# Nanobody design against a Jatrophihabitans acetyltransferase

The starting design was a 118-residue nanobody (VHH) directed at a GNAT-family acetyltransferase from Jatrophihabitans, or possibly one domain of that protein. All structures and binding effects described here were computed, and none was measured.

Target sequence: MPGPGSAPSYAGSVRFVIEPRPYSDPDVVRLVAEVQQLYVEMYGGPDAAAVVDDEFSPPQGLMLVGLLEDVAVAMGGWRRLPDGSAEIKRMYVSVAAQRRGLGRLVLAEVERTAAAAGVEQLVLNTGPHQHAAIALYEAEGYRPYPAFGHYADHGDALFFAKPLGTGAVS

Starting binder sequence: EVQLVESGGGLVQPGGSLRLSCAASDYTFSDYVFGWYRQAPGKGREFVAAIDVGGITYYADSVKGRFTISRDNSKNTVYLQMNSLRAEDTAVYYCAAKGPGQYGWTYWGQGTQVTVSS

Residues are numbered sequentially along each chain, so binder positions do not follow an antibody numbering scheme.

The binder lay across a target helix (Q36 to Y43) and the loop after it (G44 to A48). Its framework residues Y37 and F47 met target G44, CDR1 residue V33 rested against P46 and A48, and CDR2 residues D52 and Y58 also touched P46. From CDR3, K98 and W105 hydrogen-bonded to the backbone of the same loop. The rest of CDR3 reached a neighbouring part of the target, where binder Y103 sat among Y39, Y43, N125 to P128 and A157, and the backbone of binder G101, Y103 and G104 bonded to D156.

Each step was made on the running best and compared with it.

## Step 1: G104Y

Predicted binding to the target was examined for the G104Y variant, and the result was a gain over the starting design. The CDR3 glycine had offered only a backbone hydrogen bond to target D156. Tyrosine kept that bond, laid its ring against target Y43, P128 and H129, and added a hydrogen bond to H129. Aromatic rings pair well with proline and with other rings, so the gain probably came from covering a surface that glycine had left bare. G104Y was carried forward.

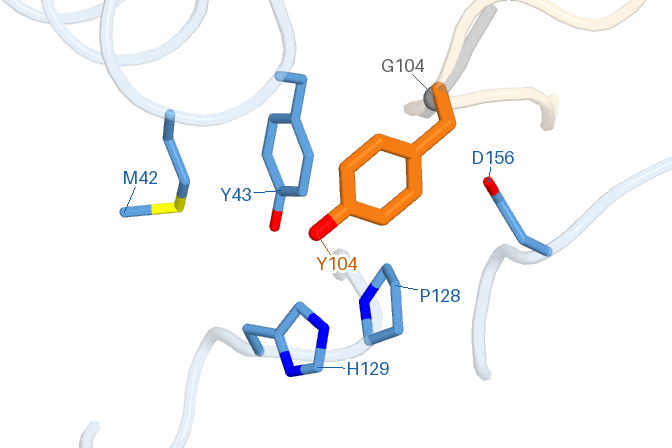
G104Y beside target Y43, P128, H129 and D156, with the old side chain in gray, the new one in orange and target residues in blue. These views use one predicted model apiece and draw its polar contacts as dashes; the text follows the consensus of the predictions, so the two can differ.

## Step 2: G55S, G101L and W105Y

Given G55S, G101L and W105Y, modelled binding rose. Position 55 in CDR2 had no lasting contact with the target as either residue. In CDR3, L101 kept the glycine's backbone bonds to target D156 and A157 and added nonpolar contact with Y151, A157 and F159. Y105 reproduced what tryptophan had done, lying against target G44 and G45 and bonding to the G44 backbone.

Elsewhere, binder D31 gained contact and a hydrogen bond with target Y151, while binder Y37 lost its bond to G44 and binder P100 left H150. The leucine suited its hydrophobic surroundings, but the gain could not be assigned to any one substitution. All three were carried forward.

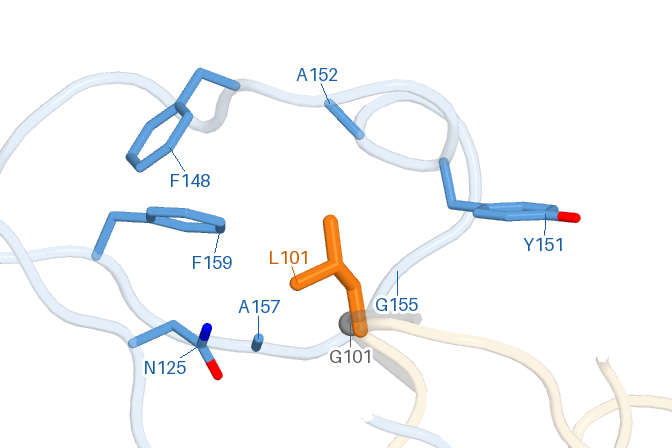
G101L with target F148, Y151, A157 and F159.

## Step 3: Y103R

In a word, the prediction for Y103R was worse, and by a wide margin. The CDR3 tyrosine had been surrounded by target Y39, Y43, T126, G127, P128 and A157. Arginine retained the hydrogen bond to N125 and the backbone bond to D156, but it rested against Y43, Y151 and D156 and gave up the other neighbours.

The binder also shifted, parting its D31 from target Y151 and its V33 from P46, and new contacts near the end of the target helix did not compensate. This site seemed to need a broad, uncharged ring as well as hydrogen bonds. Y103 stayed.

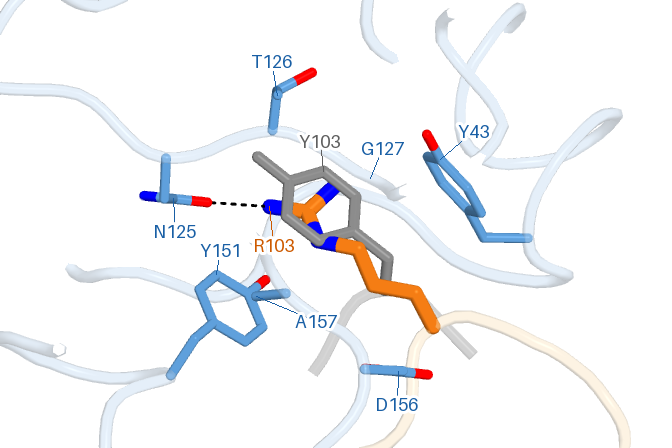
Y103R with target Y43, N125, Y151, D156 and A157.

## Step 4: Y104F

The Y104F variant was predicted to bind about as tightly as the running best. Removing the hydroxyl cost the hydrogen bond to target H129, but the ring still met Y43, P128 and H129, and the backbone bond to D156 remained. This suggested that the ring supplied most of the benefit at position 104. The running best kept its tyrosine.

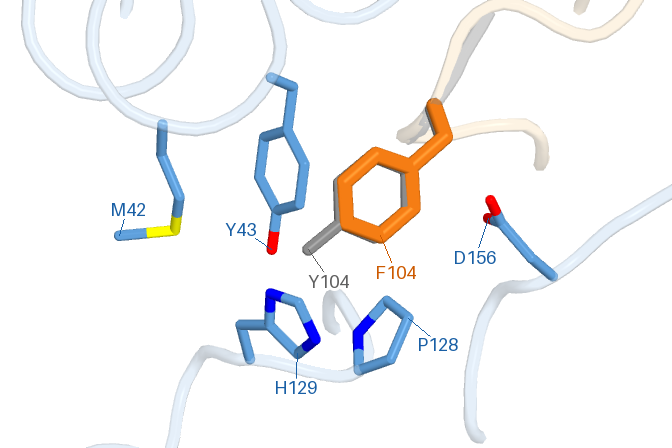
Y104F with target Y43, P128, H129 and D156.

## Step 5: A50P, K98I and Y103N

With A50P, K98I and Y103N, the binder was expected to hold the target far less firmly. The variant could not be placed reliably, so only the old contacts were known. Binder A50 in CDR2 had just grazed target G44 to P46, K98 had bonded to the backbone of G45 and P46, and Y103 had filled its pocket.

Isoleucine cannot make lysine's side-chain hydrogen bonds, asparagine is much smaller than tyrosine, and proline can distort a strand. Any of these could have contributed, and none was kept.

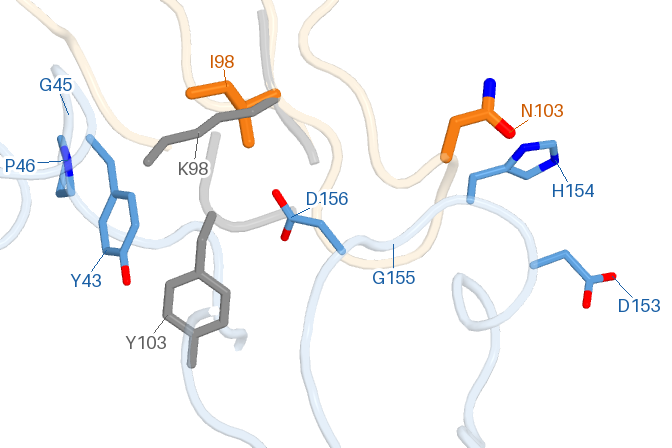
Y103N and K98I, laid onto the earlier design's pose, with target Y43, G45, P46 and D156.

## Step 6: L101G, Y104F and Y105F

With L101G, Y104F and Y105F, the modelled association seemed to hold. G101 preserved the backbone bonds to target D156 and A157 but lost the leucine's nonpolar contacts. F104 stayed against Y43 and H129, without the H129 bond or the P128 contact. F105 still covered G44 and G45 but no longer bonded to G44.

Binder Y37 regained its own bond to G44, which may have compensated, while binder D31 left Y151 and binder F47 left G44. In this combination at least, the leucine and both hydroxyls appeared dispensable. The running best was unchanged.

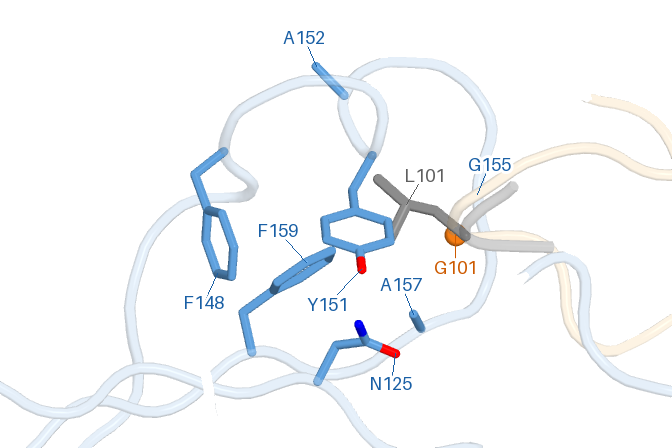
L101G with target F148, Y151, A157 and F159.

## Step 7: Y105R

For Y105R, the computed result was a large loss of binding relative to the running best, and no dependable pose emerged. The tyrosine had lain over target G44 and G45 and bonded to the G44 backbone. Glycines leave the backbone exposed as a flat surface that suits a ring, and every design so far had carried tryptophan, tyrosine or phenylalanine here. A flexible, charged arginine was probably a poor replacement for that face. Y105 stayed.

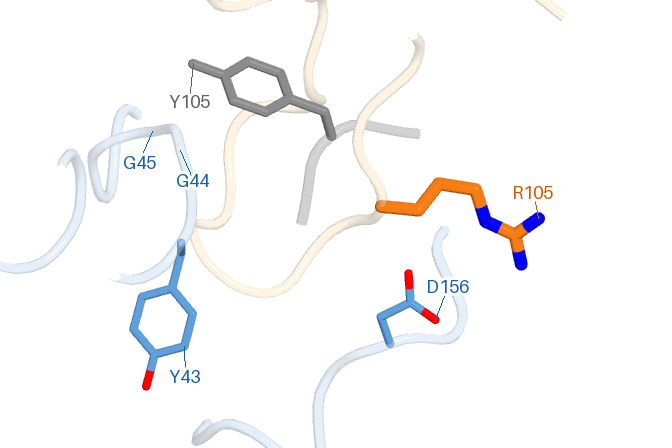
Y105R with target Y43, G44, G45 and D156.

## Step 8: Y103K

Given Y103K, predicted binding dropped sharply, and the model settled on no trustworthy arrangement. Lysine lacks the ring that had fitted among target Y39, Y43 and P128, and it would bring a charge into a closely enclosed site. Together with Y103R, this suggested that the nearby acidic D156 was not enough to make a positive side chain welcome. Y103 was retained.

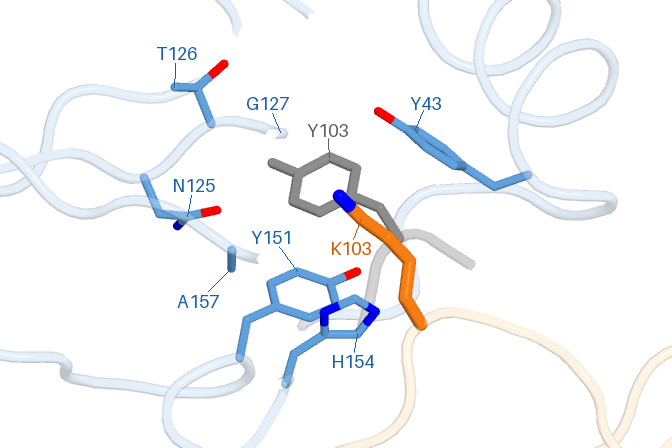
Y103K with target Y43, N125, T126, G127 and A157.

## Step 9: Y104G

The forecast for Y104G came down to one word: worse. Returning to glycine preserved the backbone bond to target D156 but removed the contacts with Y43, P128 and H129. A new contact between binder L101 and target N125 did not make up for them. Since phenylalanine had been tolerated, the missing ring was the likely cause. Y104 stayed.

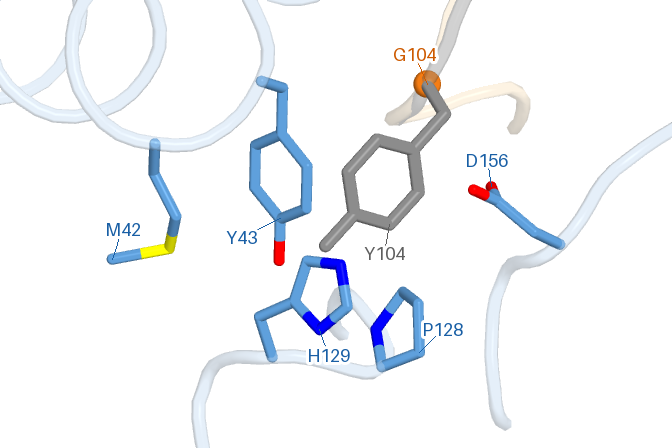
Y104G with target Y43, P128, H129 and D156.

## Step 10: Y58K, K98G and L101F

The variant combining Y58K, K98G and L101F was predicted to bind much less tightly than the running best, and its position on the target was uncertain. Y58K removed a CDR2 ring from target Q36, V40 and P46. K98G removed the side chain that had bonded to G45 and P46, and L101F introduced a bulkier group where leucine had met Y151, A157 and F159.

As in step 5, losing K98 accompanied a large drop, but its share could not be separated from the rest. None of the three was carried forward.

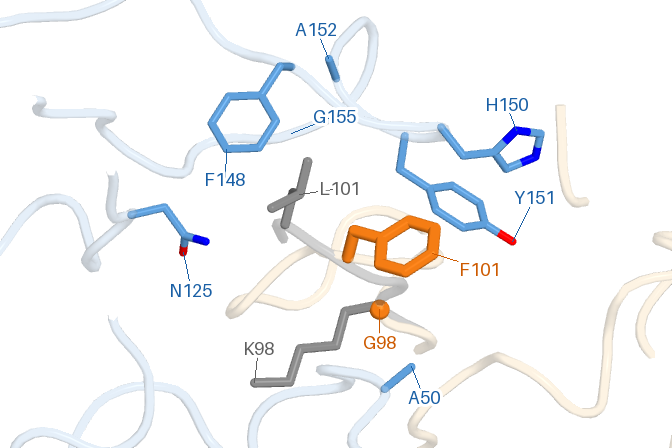
L101F and K98G, laid onto the earlier design's pose, with target N125, F148, H150 and Y151.

## Step 11: Y58N

With Y58N, the binder held the target less firmly in the model. Tyrosine had spanned Q36 and V40 on the target helix and P46 in the loop. Asparagine kept the V40 contact and formed a hydrogen bond to Q37, but no longer reached Q36 or P46. The new polar bond apparently did not repay the lost coverage, perhaps because water can satisfy a surface glutamine just as well. Y58 was retained.

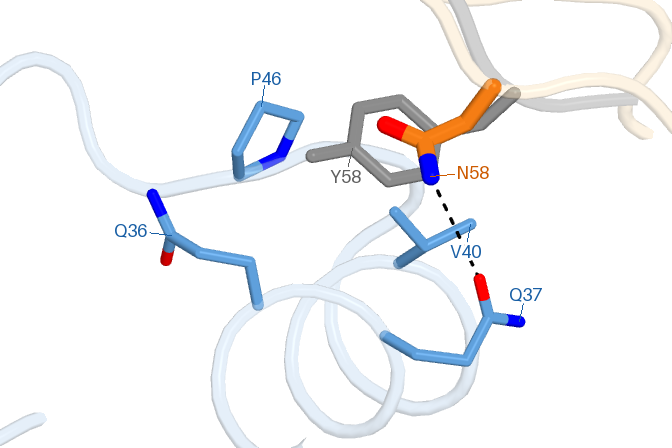
Y58N with target Q36, Q37, V40 and P46.

## Step 12: Y105D

With Y105D, the predicted association seemed to deteriorate severely, leaving no credible pose to inspect. Aspartate is too short to cover target G44 and G45 as a ring does, and its carboxylate cannot donate a hydrogen bond to a backbone carbonyl. Both charges had now fared badly here while phenylalanine had been tolerated, which pointed to a need for an uncharged aromatic surface. Y105 stayed.

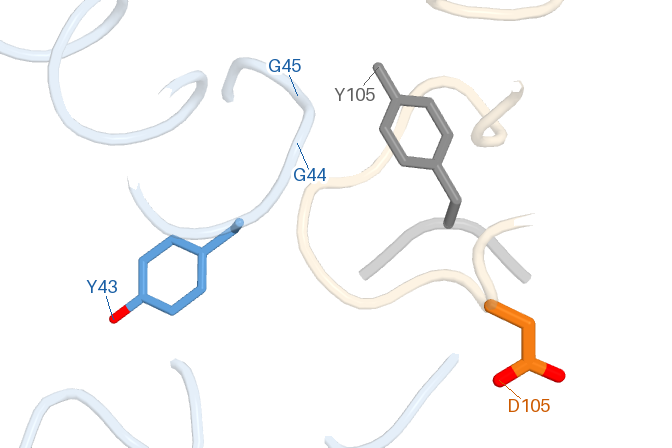
Y105D with target Y43, G44 and G45.

## Step 13: V33G

When binding was computed for V33G, the result was a large loss against the running best. The CDR1 valine had nestled against target P46 and A48, whereas glycine only brushed A48. Binder F47, D52 and K98 also lost close contact with target G44, P46 and G45, respectively. New contacts from binder Y32 to target Y151 and from binder Y37 to G44 did not offset this. The small hydrophobic side chain probably helped seat the whole target loop, and V33 was kept.

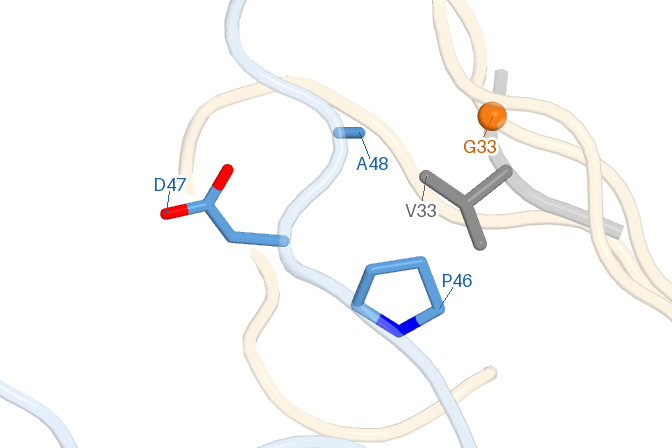
V33G with target P46, D47 and A48.

## Step 14: T106A

Given T106A, predicted binding rose. Neither threonine nor alanine at this CDR3 position touched the target consistently, so the contacts did not explain the gain. An indirect effect on the loop carrying Y103 to Y105 was possible but was not shown. T106A was carried forward.

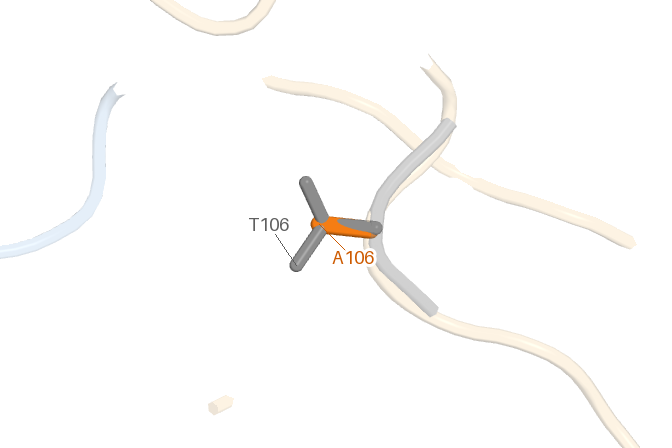
T106A, with no target residue close enough to be drawn.

## Step 15: Y58R

Summed up in a word, Y58R was predicted to be worse, and greatly so. No reliable pose was found once the ring against target Q36, V40 and P46 was gone. Arginine has the length to reach this partly nonpolar patch, but it is flexible and charged. With Y58N, the result suggested that tyrosine's broad contact mattered more than additional polar groups. Y58 stayed.

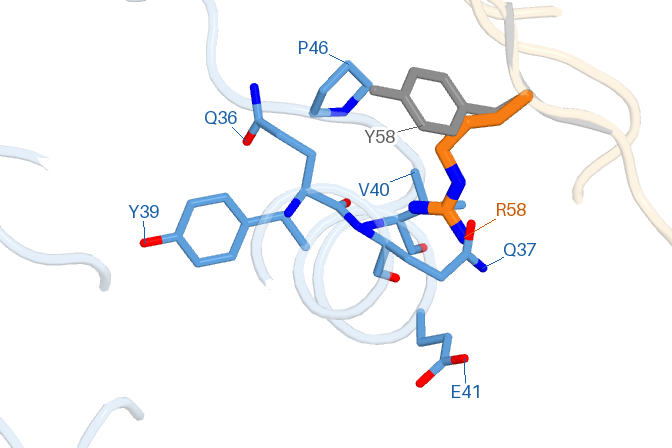
Y58R, laid onto the earlier design's pose, with target Q36, Q37, V40 and P46.

## The final design

The best design overall came from step 14 and carried G55S, G101L, G104Y, W105Y and T106A. It was predicted to bind far better than the starting design, with a confidently modelled interface.

Final binder sequence: EVQLVESGGGLVQPGGSLRLSCAASDYTFSDYVFGWYRQAPGKGREFVAAIDVGSITYYADSVKGRFTISRDNSKNTVYLQMNSLRAEDTAVYYCAAKGPLQYYYAYWGQGTQVTVSS

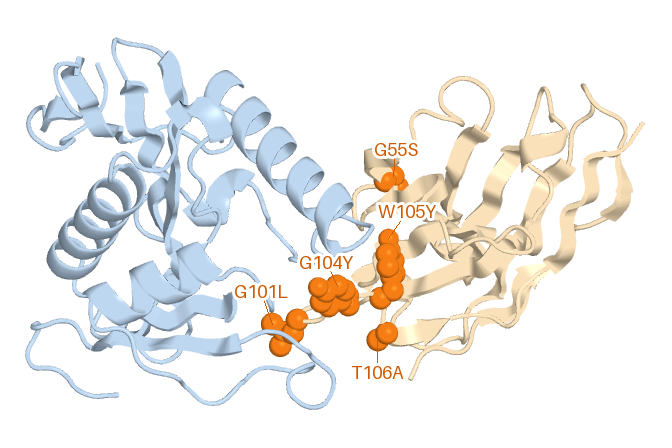
The final complex, with the target in pale blue, the binder in pale orange and the side chains that differ from the start as orange spheres.

## What this target wants from a binder

The predictions favored three consecutive aromatic residues in CDR3. Binder position 103 called for tyrosine, enclosed by target Y39, Y43 and P128 and bonded to N125. Position 104 did well with tyrosine or phenylalanine against target Y43 and H129. Position 105 accepted each aromatic ring tried over target G44 and G45. The hydroxyls at 104 and 105 appeared optional.

Around the target helix and loop, the predictions favored a small hydrophobic residue, valine, at binder position 33 and tyrosine at 58. K98 and its bonds to the target backbone looked worth keeping, although it was never changed alone. Leucine at 101 suited target Y151, A157 and F159 without proving essential, and alanine at 106 was preferred for reasons the contacts did not reveal.

The changes to avoid, on these predictions, were charged residues at 103 and 105, arginine or asparagine at 58, and glycine at 33 or 104. Covering the target's glycines, prolines and aromatic rings with well-fitted, uncharged side chains appeared to matter more than adding a hydrogen bond.